# Antibody variants against a response regulatory domain-containing protein

The target is a response regulatory domain-containing protein: MVIDDERTVLQALNLLLEMWGYRVVTAESEGEAVDRLSIAGETPHAILADYRLREGRTGVQAIDRIRAESGAEVPGVIITGDTSTEGLRDARARGLTVLQKPVLPPHLQAVLTKVLREQPAGTA

The starting antibody Fv, with VH and VL each numbered sequentially: VH: QITLKESGPTLVKPTQTLTLTCTFSGFDPDAGWVLDSWIRQPPGKALEWLAMINALGATRNNPSLKSRLTVTKDTSKNQVVLTMTNMDPVDTATYYCARLDLLTLDSYWGQGTLVTVSS VL: DIQMTQSPSSLSTSVGDRVTITCRASQGISYNLAWYQQKPGKAPKLLIYEASNLASGVASRFSGSGSGTDFTFTISSLQPEDVATYFCQQLKVAPFTFGQGTKLEIK

Co-folded model of the target and the binder:
Amino acid sequence: MVIDDERTVLQALNLLLEMWGYRVVTAESEGEAVDRLSIAGETPHAILADYRLREGRTGVQAIDRIRAESGAEVPGVIITGDTSTEGLRDARARGLTVLQKPVLPPHLQAVLTKVLREQPAGTA
Amino acid sequence: QITLKESGPTLVKPTQTLTLTCTFSGFDPDAGWVLDSWIRQPPGKALEWLAMINALGATRNNPSLKSRLTVTKDTSKNQVVLTMTNMDPVDTATYYCARLDLLTLDSYWGQGTLVTVSS
Amino acid sequence: DIQMTQSPSSLSTSVGDRVTITCRASQGISYNLAWYQQKPGKAPKLLIYEASNLASGVASRFSGSGSGTDFTFTISSLQPEDVATYFCQQLKVAPFTFGQGTKLEIK
């Protein structure tokens, strides 16, 4: 699952993740993310979210809602351009991985591989 | 100036292996946010996406052809290479390479090369 | 695989007319669609990316709209140099399939 309010970033990440063989669901907001996951009927194996979304919403809030609605501790990666301590504390308190901008493709691949490998028994 | 040029044989016999090279000019050879693709077009027919390769050498092939296709990348020569085994006359087409810039979503296409498969 | 169906397959119209071409995806592709122009003997040229964004250097008479499964490409006022085949490509799920094309001619 990828959540970012910029369509160009969503398409770029979709293409790169499709190259790596992932099945990708994209959304521009928390609400859209929940709607698309409900339609798909699947719990994502990981969530990649931009920290700052539209209208003061955050990627951390989106992950919290998806976790609550799925009933699972879905792993998450927060992407941020901000080095402020508030965003980092939010993500760390939820056990989320933080990836700082600019995002390089080798870094993203390494982070996703690690996050997906640390899944409890039977999840990919 | 950004250019792509396909090179390789224009005539191949059935069962032979086709090797095509795409050479990139005017691109940063270390660009990490690119996807390079091979696409073909049989005469008078629709375009068919064949395969892609990223800057790190990871590949994805069209499932209908996956066992026949190999794509490799040589960053020192700024080249992408398509190898296609067991050619058949139905594989006669113009073959294109293309680069998608993931940061801008612009695409750049080569001029194409016609490959004829005939006895 | 996602099937892309274009309509019409060919179109003959007059200079100055509005041209509309549609593309339908067999499943949702959000905004992950591009439109291309191809003249005989030439490589495809990107016109529209992300369903509605005009590519660099492309004339403003070209436009695109739609999302999900139904997409529309429009030429607001046809010019003689617009004689070509036009096609869409989905960029959501590999293999990144193309529509069969629409051949545009001038009466």
């Amino acid at each position: 699952m990828v959540i970012d309010d910029e369509r160009t970033v969503l398409q770029a990440l979709n293409l790169l993740l499709e190259m790596w063989g992932y099945r990708v669901v994209t959304a521009e907001s928390e609400g859209e993310a929940v709607d698309r996951l409900s339609i798909a009927g699947e719990t994502p194996h990981a969530i990649l979210a931009d920290y700052r979304l539209r209208e003061g919403r955050t990627g951390v809030q989106a992950i919290d809602r998806i976790r609550a609605e799925s009933g699972a501790e879905v792993p998450g990666v927060i992407i941020t351009g901000d080095t402020s301590t508030e965003g980092l504390r939010d993500a760390r308190a939820r056990g989320l991985t933080v990836l700082q901008k600019p995002v390089l493709p080798p870094h993203l691949q390494a982070v996703l591989t690690k996050v997906l490998r640390e899944q409890p028994a039977g999840t990919a | 100036q950004i250019t792509l040029k396909e090179s390789g044989p224009t005539l191949v016999k059935p069962t032979q292996t086709l090797t095509l090279t795409c050479t990139f000019s005017g691109f940063d050879p270390d660009a990490g946010w690119v996807l390079d693709s091979w696409i073909r077009q049989p005469p008078g027919k629709a375009l068919e996406w064949l395969a892609m390769i990223n800057a790190l050498g990871a590949t994805r092939n069209n499932p209908s052809l996956k066992s026949r296709l190999t794509v490799t990348k040589d960053t020192s020569k700024n080249q992408v290479v398509l190898t296609m085994t067991n050619m058949d006359p139905v594989d006669t087409a113009t073959y294109y390479c293309a680069r998608l810039d993931l940061l801008t979503l612009d695409s750049y296409w080569g001029q194409g090369t016609l490959v004829t498969v005939s006895s | 695989d996602i099937q892309m169906t274009q309509s019409p397959s060919s179109l003959s119209t007059s200079v100055g007319d509005r041209v509309t071409i549609t593309c339908r995806a067999s499943q949702g592709i959000s905004y992950n669609l591009a439109w291309y122009q191809q003249k005989p003997g030439k490589a495809p040229k990107l016109l529209i990316y992300e369903a509605s964004n005009l590519a660099s250097g492309v004339a403003s008479r070209f436009s695109g709209s739609g999302s999900g499964t139904d997409f529309t490409f429009t030429i607001s006022s046809l010019q003689p140099e617009d004689v070509a085949t036009y096609f869409c490509q989905q960029l959501k799920v590999a293999p990144f399939t193309f529509g069969q094309g629409t051949k545009l001619e001038i009466k």

All structures and binding effects here come from predicting and scoring complexes, with nothing measured.

## Round 1: VH I53L

VH I53, in CDR-H2, only grazes target M19. Does switching to its isomer, leucine, matter?

Result: Computed binding holds about steady, and the starting design remains the baseline. Leucine also just grazes M19, so the branching of this side chain probably matters little.

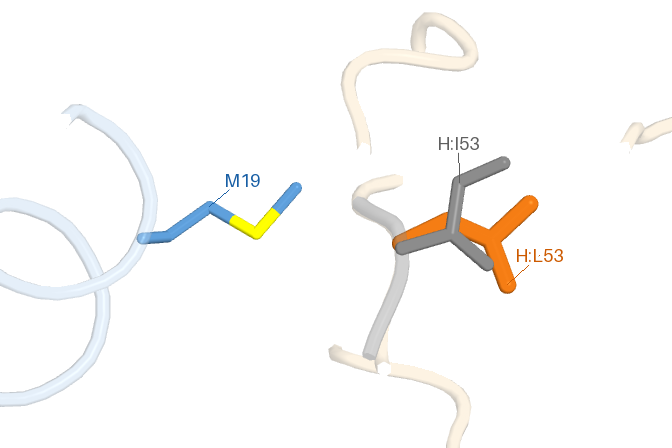
VH I53L beside target M19, with the old side chain gray, the new one orange and the target blue. Each close-up shows one of several predicted models, with close polar atoms joined by dashes; some don't hold up in repeat predictions, and the text doesn't count them.

## Round 2: VL L91T

In CDR-L3, VL L91 rests against target L15 and hydrogen-bonds to target N14 through its backbone. What does threonine do here?

Result: The variant is far inferior by the score and is dropped. No reliable binding pose emerges. A shorter, more polar side chain may cover the hydrophobic L15 poorly.

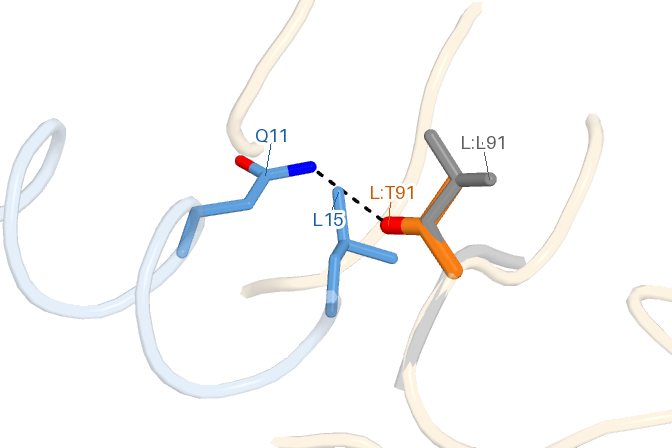
VL L91T with target Q11 and L15.

## Round 3: VL K92R

VL K92 hydrogen-bonds to target N14, through both backbone and side chain, and to the backbone of target V24. How does arginine compare?

Result: Computed binding goes down, so lysine stays. The predicted pose is uncertain. Since the charge is conserved, arginine's broader tip may be the difficulty.

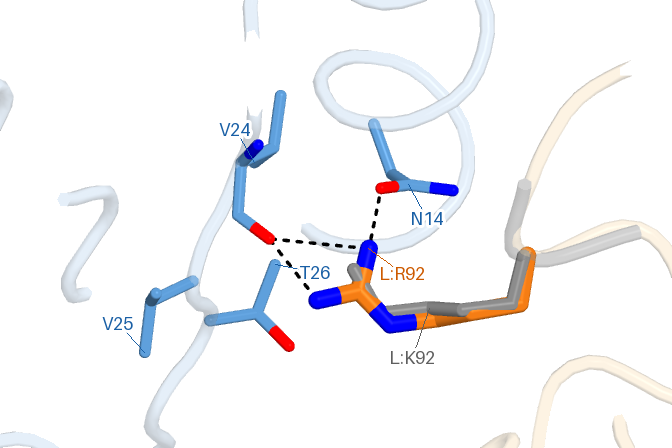
VL K92R with target N14, V24, V25 and T26.

## Round 4: VL A94K

VL A94, also in CDR-L3, makes a backbone hydrogen bond to target E18. What happens with lysine beside that acid?

Result: The change is expected to hurt badly and is discarded. Despite the complementary charges, the antibody cannot be placed with confidence. Perhaps a long side chain crowds a spot where the backbone lies close to the target.

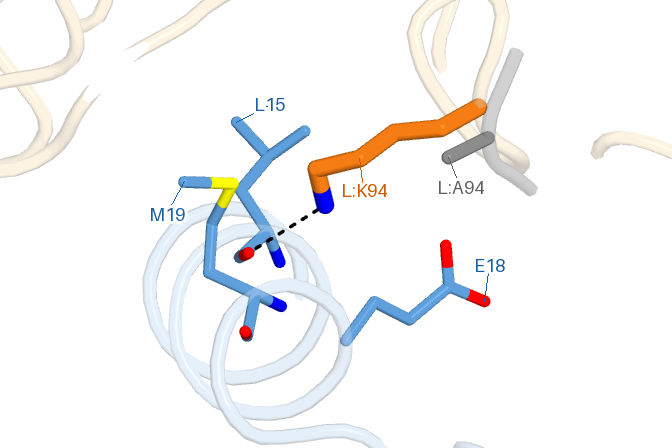
VL A94K with target L15, E18 and M19.

## Round 5: VL Y31D and VL A94I

VL Y31, in CDR-L1, lies against target R7 and hydrogen-bonds to it, while the VL A94 backbone bonds to target E18. How do aspartate and isoleucine fare?

Result: Computed binding goes down sharply, and the baseline stands. There is no dependable pose. Aspartate lacks the ring that supports R7, and isoleucine may crowd the loop, but either change could be responsible.

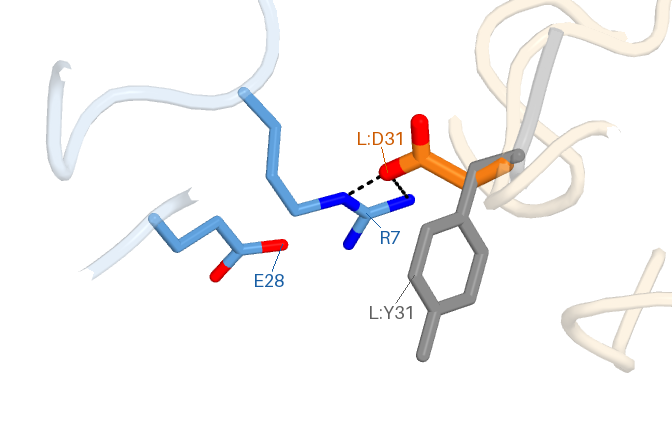
VL Y31D with target R7 and E28.

## Round 6: VH M52Y and VH T59M

In CDR-H2, VH M52 presses against target M19, which VH T59 only brushes. What comes of enlarging both?

Result: By the score, the pair is far inferior, and neither change is kept. The complex has no well-defined arrangement. A rigid ring may fit M19 less well than flexible methionine, though the two effects cannot be separated.

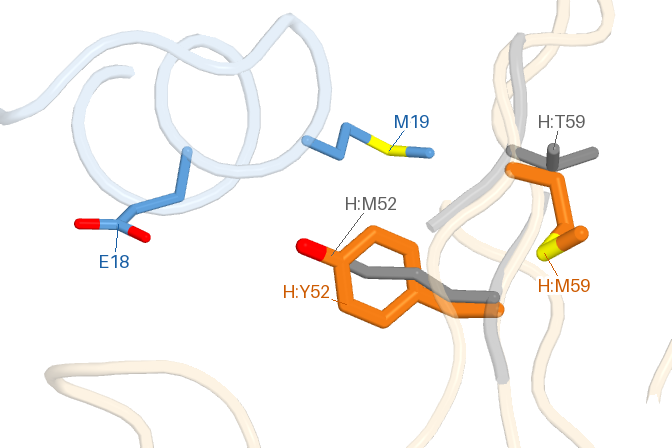
VH M52Y and VH T59M with target E18 and M19.

## Round 7: VH M52T and VH L102M

VH M52 meets target M19, and VH L102 in CDR-H3 nestles among target A12, L15 and L16. What if they become threonine and methionine?

Result: Together they are expected to hurt greatly and are set aside. No trustworthy pose results. Threonine may fall short of M19, or methionine may fill leucine's niche less snugly.

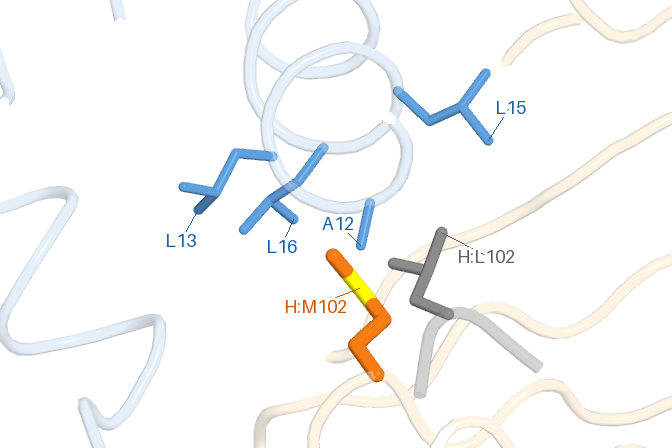
VH L102M with target A12, L13, L15 and L16.

## Round 8: VH L35W and VH L105T

VH L35 in CDR-H1 contacts target L15 and M19, while VH L105 in CDR-H3 lies along target T8 and Q11. What follows from growing the first and shrinking the second?

Result: Computed binding goes far down, so both leucines remain. The antibody's placement is unresolved. Crowding by tryptophan and lost packing with threonine are both plausible causes.

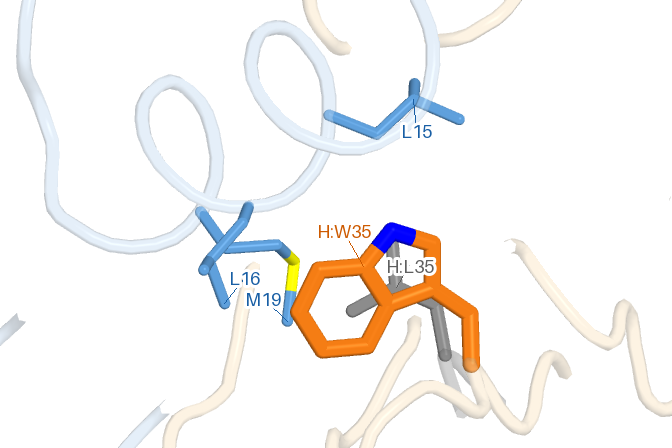
VH L35W with target L15, L16 and M19.

## Round 9: VH L105N and VL Y31D

VH L105 covers target T8 and Q11, and VL Y31 engages nearby target R7. How does this end of the helix take to asparagine and aspartate?

Result: The combination is much inferior by the score and is not carried forward. It yields no convincing pose. Both changes remove nonpolar surface, a possible explanation, although neither is tested alone.

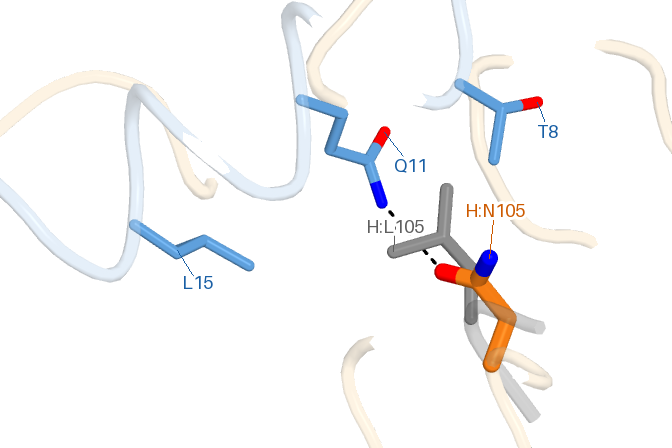
VH L105N with target T8, Q11 and L15.

## Round 10: VH R60W

VH R60, in CDR-H2, forms a salt bridge with target E18 and hydrogen-bonds to its backbone. What is the effect of tryptophan?

Result: This change is expected to hurt severely, and arginine stays. The prediction settles on no clear pose. Losing the charge pair is a likely cause, and the ring's bulk may add to it.

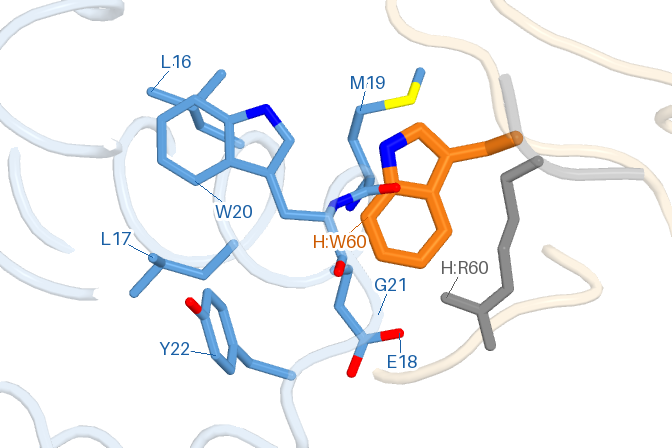
VH R60W, overlaid on the baseline pose, with target residues L16 through Y22.

## Round 11: VH G32Q

VH G32, in CDR-H1, scarcely reaches target P105. What happens when it gains a glutamine side chain?

Result: Computed binding goes up, and this variant becomes the baseline. VH Q32 lies against target P105 and P106, probably covering ring surfaces that glycine leaves exposed. Elsewhere, VH R60 gains contact with target M19 as VH N54 loses its packing there, and VH L100 eases off target L15.

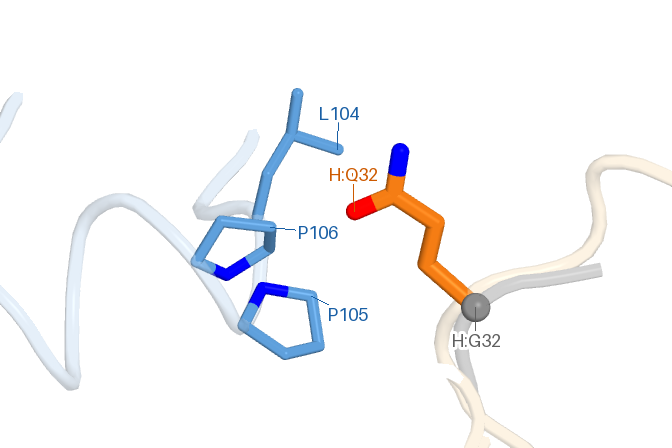
VH G32Q with target L104, P105 and P106.

## Round 12: VH M52L and VL L91Y

VH M52 sits against target M19, and VL L91 against target L15. How do leucine and tyrosine suit this hydrophobic patch?

Result: The pair proves far inferior by the score, leaving the baseline unchanged. No credible pose is found. The patch may demand particular shapes as well as hydrophobicity, but neither change can be singled out.

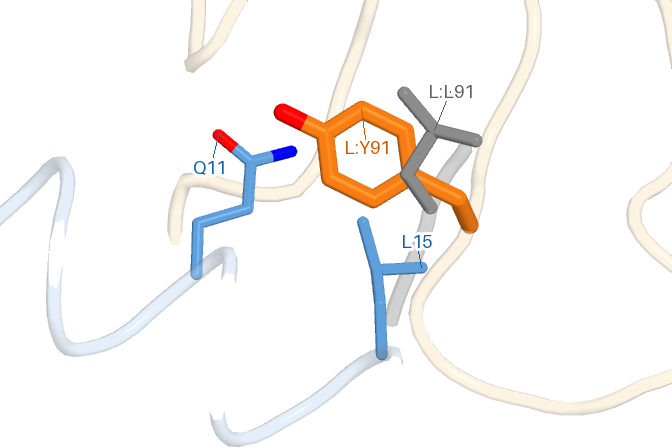
VL L91Y, overlaid on the baseline pose, with target Q11 and L15.

## Round 13: VL S30D and VL V93R

VL S30 in CDR-L1 has only glancing contact with target R36, as does VL V93 in CDR-L3 with target E18. What does adding a charge at each position do?

Result: The pair is expected to help and joins the baseline. VL D30 forms a salt bridge with R36, while VL R93 lies against E18 and forms another. Together these seem to outweigh the loss of VL L91's packing against target L15 and of VL K92's side-chain bonds to target N14 and V24.

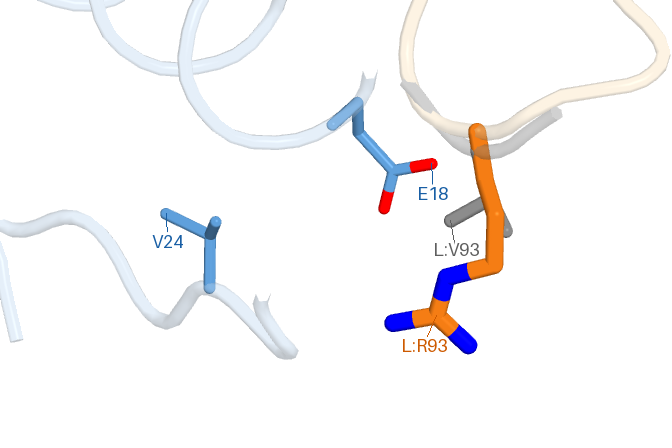
VL V93R with target E18 and V24.

## Round 14: VL L91N

VL L91 now only skims target Q11, N14 and L15. How does polar asparagine fare there?

Result: Computed binding goes down steeply, so leucine is retained. VL N91 does hydrogen-bond to Q11, while VH N54 regains packing with target M19 and VH L56 loses it with target P105. These contacts do not explain so large a drop. As with threonine, partly burying a polar group may be costly.

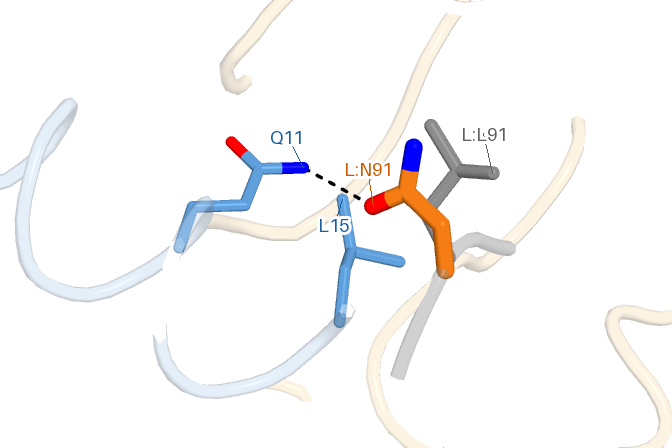
VL L91N with target Q11 and L15.

## Round 15: VL D30S and VL R93S

VL D30 and VL R93 pair with target R36 and E18, respectively. What if both become serine?

Result: The variant is inferior by the score, and the charged residues stay. Both salt bridges vanish, although hydrogen bonds return from VL L91 and VL K92 to target N14, and from VL K92 to target V24. This suggests that the charge pairs, taken together, are worth more than those bonds.

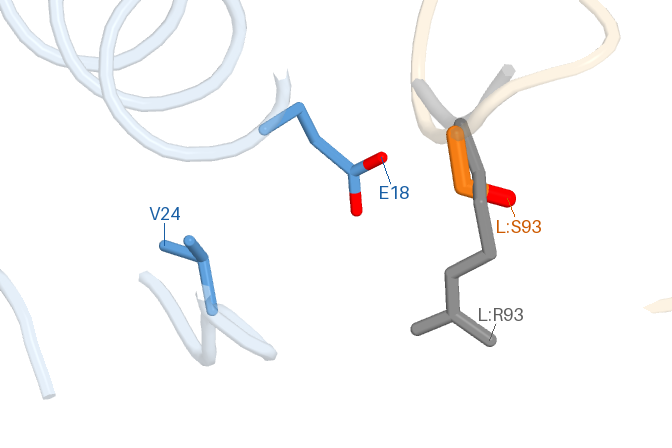
VL R93S with target E18 and V24.

## Round 16: VH N54D and VL N32D

VH N54 sits at the fringe of target L16, M19 and W20, while VL N32 leans on target Q11. What comes of turning both amides into acids?

Result: Computed binding goes up, and both changes are kept. VH D54 hydrogen-bonds to W20, VL D32 still leans on Q11, and VL R93 gains hydrogen bonds to target N14 and the backbone of target V24. A carboxylate is a good acceptor for tryptophan's ring NH, which may contribute, though the credit belongs to the pair.

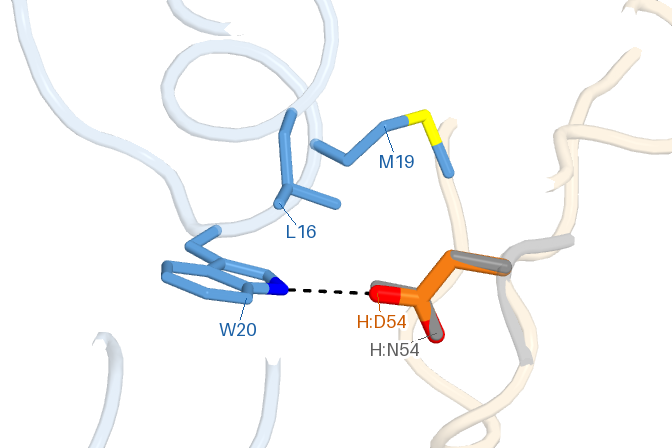
VH N54D with target L16, M19 and W20.

## The resulting design

The round 16 design is the best of the series and far superior to the start by the score. It carries VH G32Q, VH N54D, VL S30D, VL N32D and VL V93R, and its interface is predicted with confidence.

Its sequence: VH: QITLKESGPTLVKPTQTLTLTCTFSGFDPDAQWVLDSWIRQPPGKALEWLAMIDALGATRNNPSLKSRLTVTKDTSKNQVVLTMTNMDPVDTATYYCARLDLLTLDSYWGQGTLVTVSS VL: DIQMTQSPSSLSTSVGDRVTITCRASQGIDYDLAWYQQKPGKAPKLLIYEASNLASGVASRFSGSGSGTDFTFTISSLQPEDVATYFCQQLKRAPFTFGQGTKLEIK

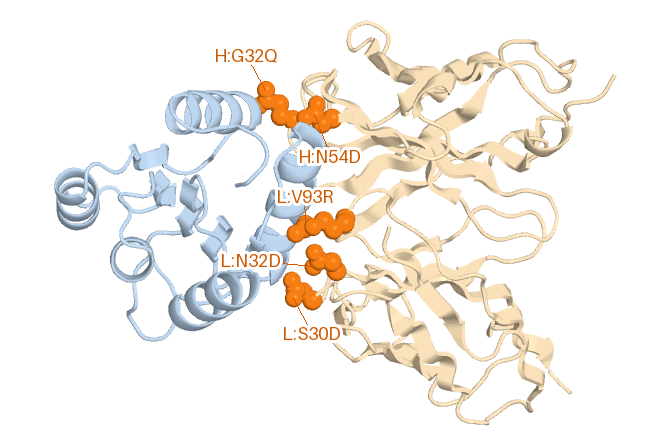
The whole final complex, with the target pale blue, the antibody pale orange and side chains that differ from the start as orange spheres.

## What this target wants from a binder

The predictions favor a closely fitted hydrophobic center over target A12, L15 and M19, supplied by VH L35, VH M52, VH L102 and VL F96. On one flank, VH L105, VL Y31 and VL E50 cover target R7, T8 and Q11. On the other, VH Q32, VH W33 and VH L56 meet the patch around target P105 and P106, where glutamine is preferred to glycine. Apart from that glutamine, these roles rest on modelled contacts or paired changes.

Around the center, the predictions favor complementary polar groups: arginines at VH 60 and VL 93 for target E18, aspartate at VL 30 for target R36, and aspartate at VH 54 for target W20, the last tested only alongside VL D32.

They disfavor small polar residues at VL 91, arginine at VL 92, large side chains at VL 94 and tryptophan at VH 60. Every pair that alters VH M52 or a contacting VH leucine also lowers computed binding sharply. The favored approach is to preserve that packing and add contacts from positions that only just reach the target.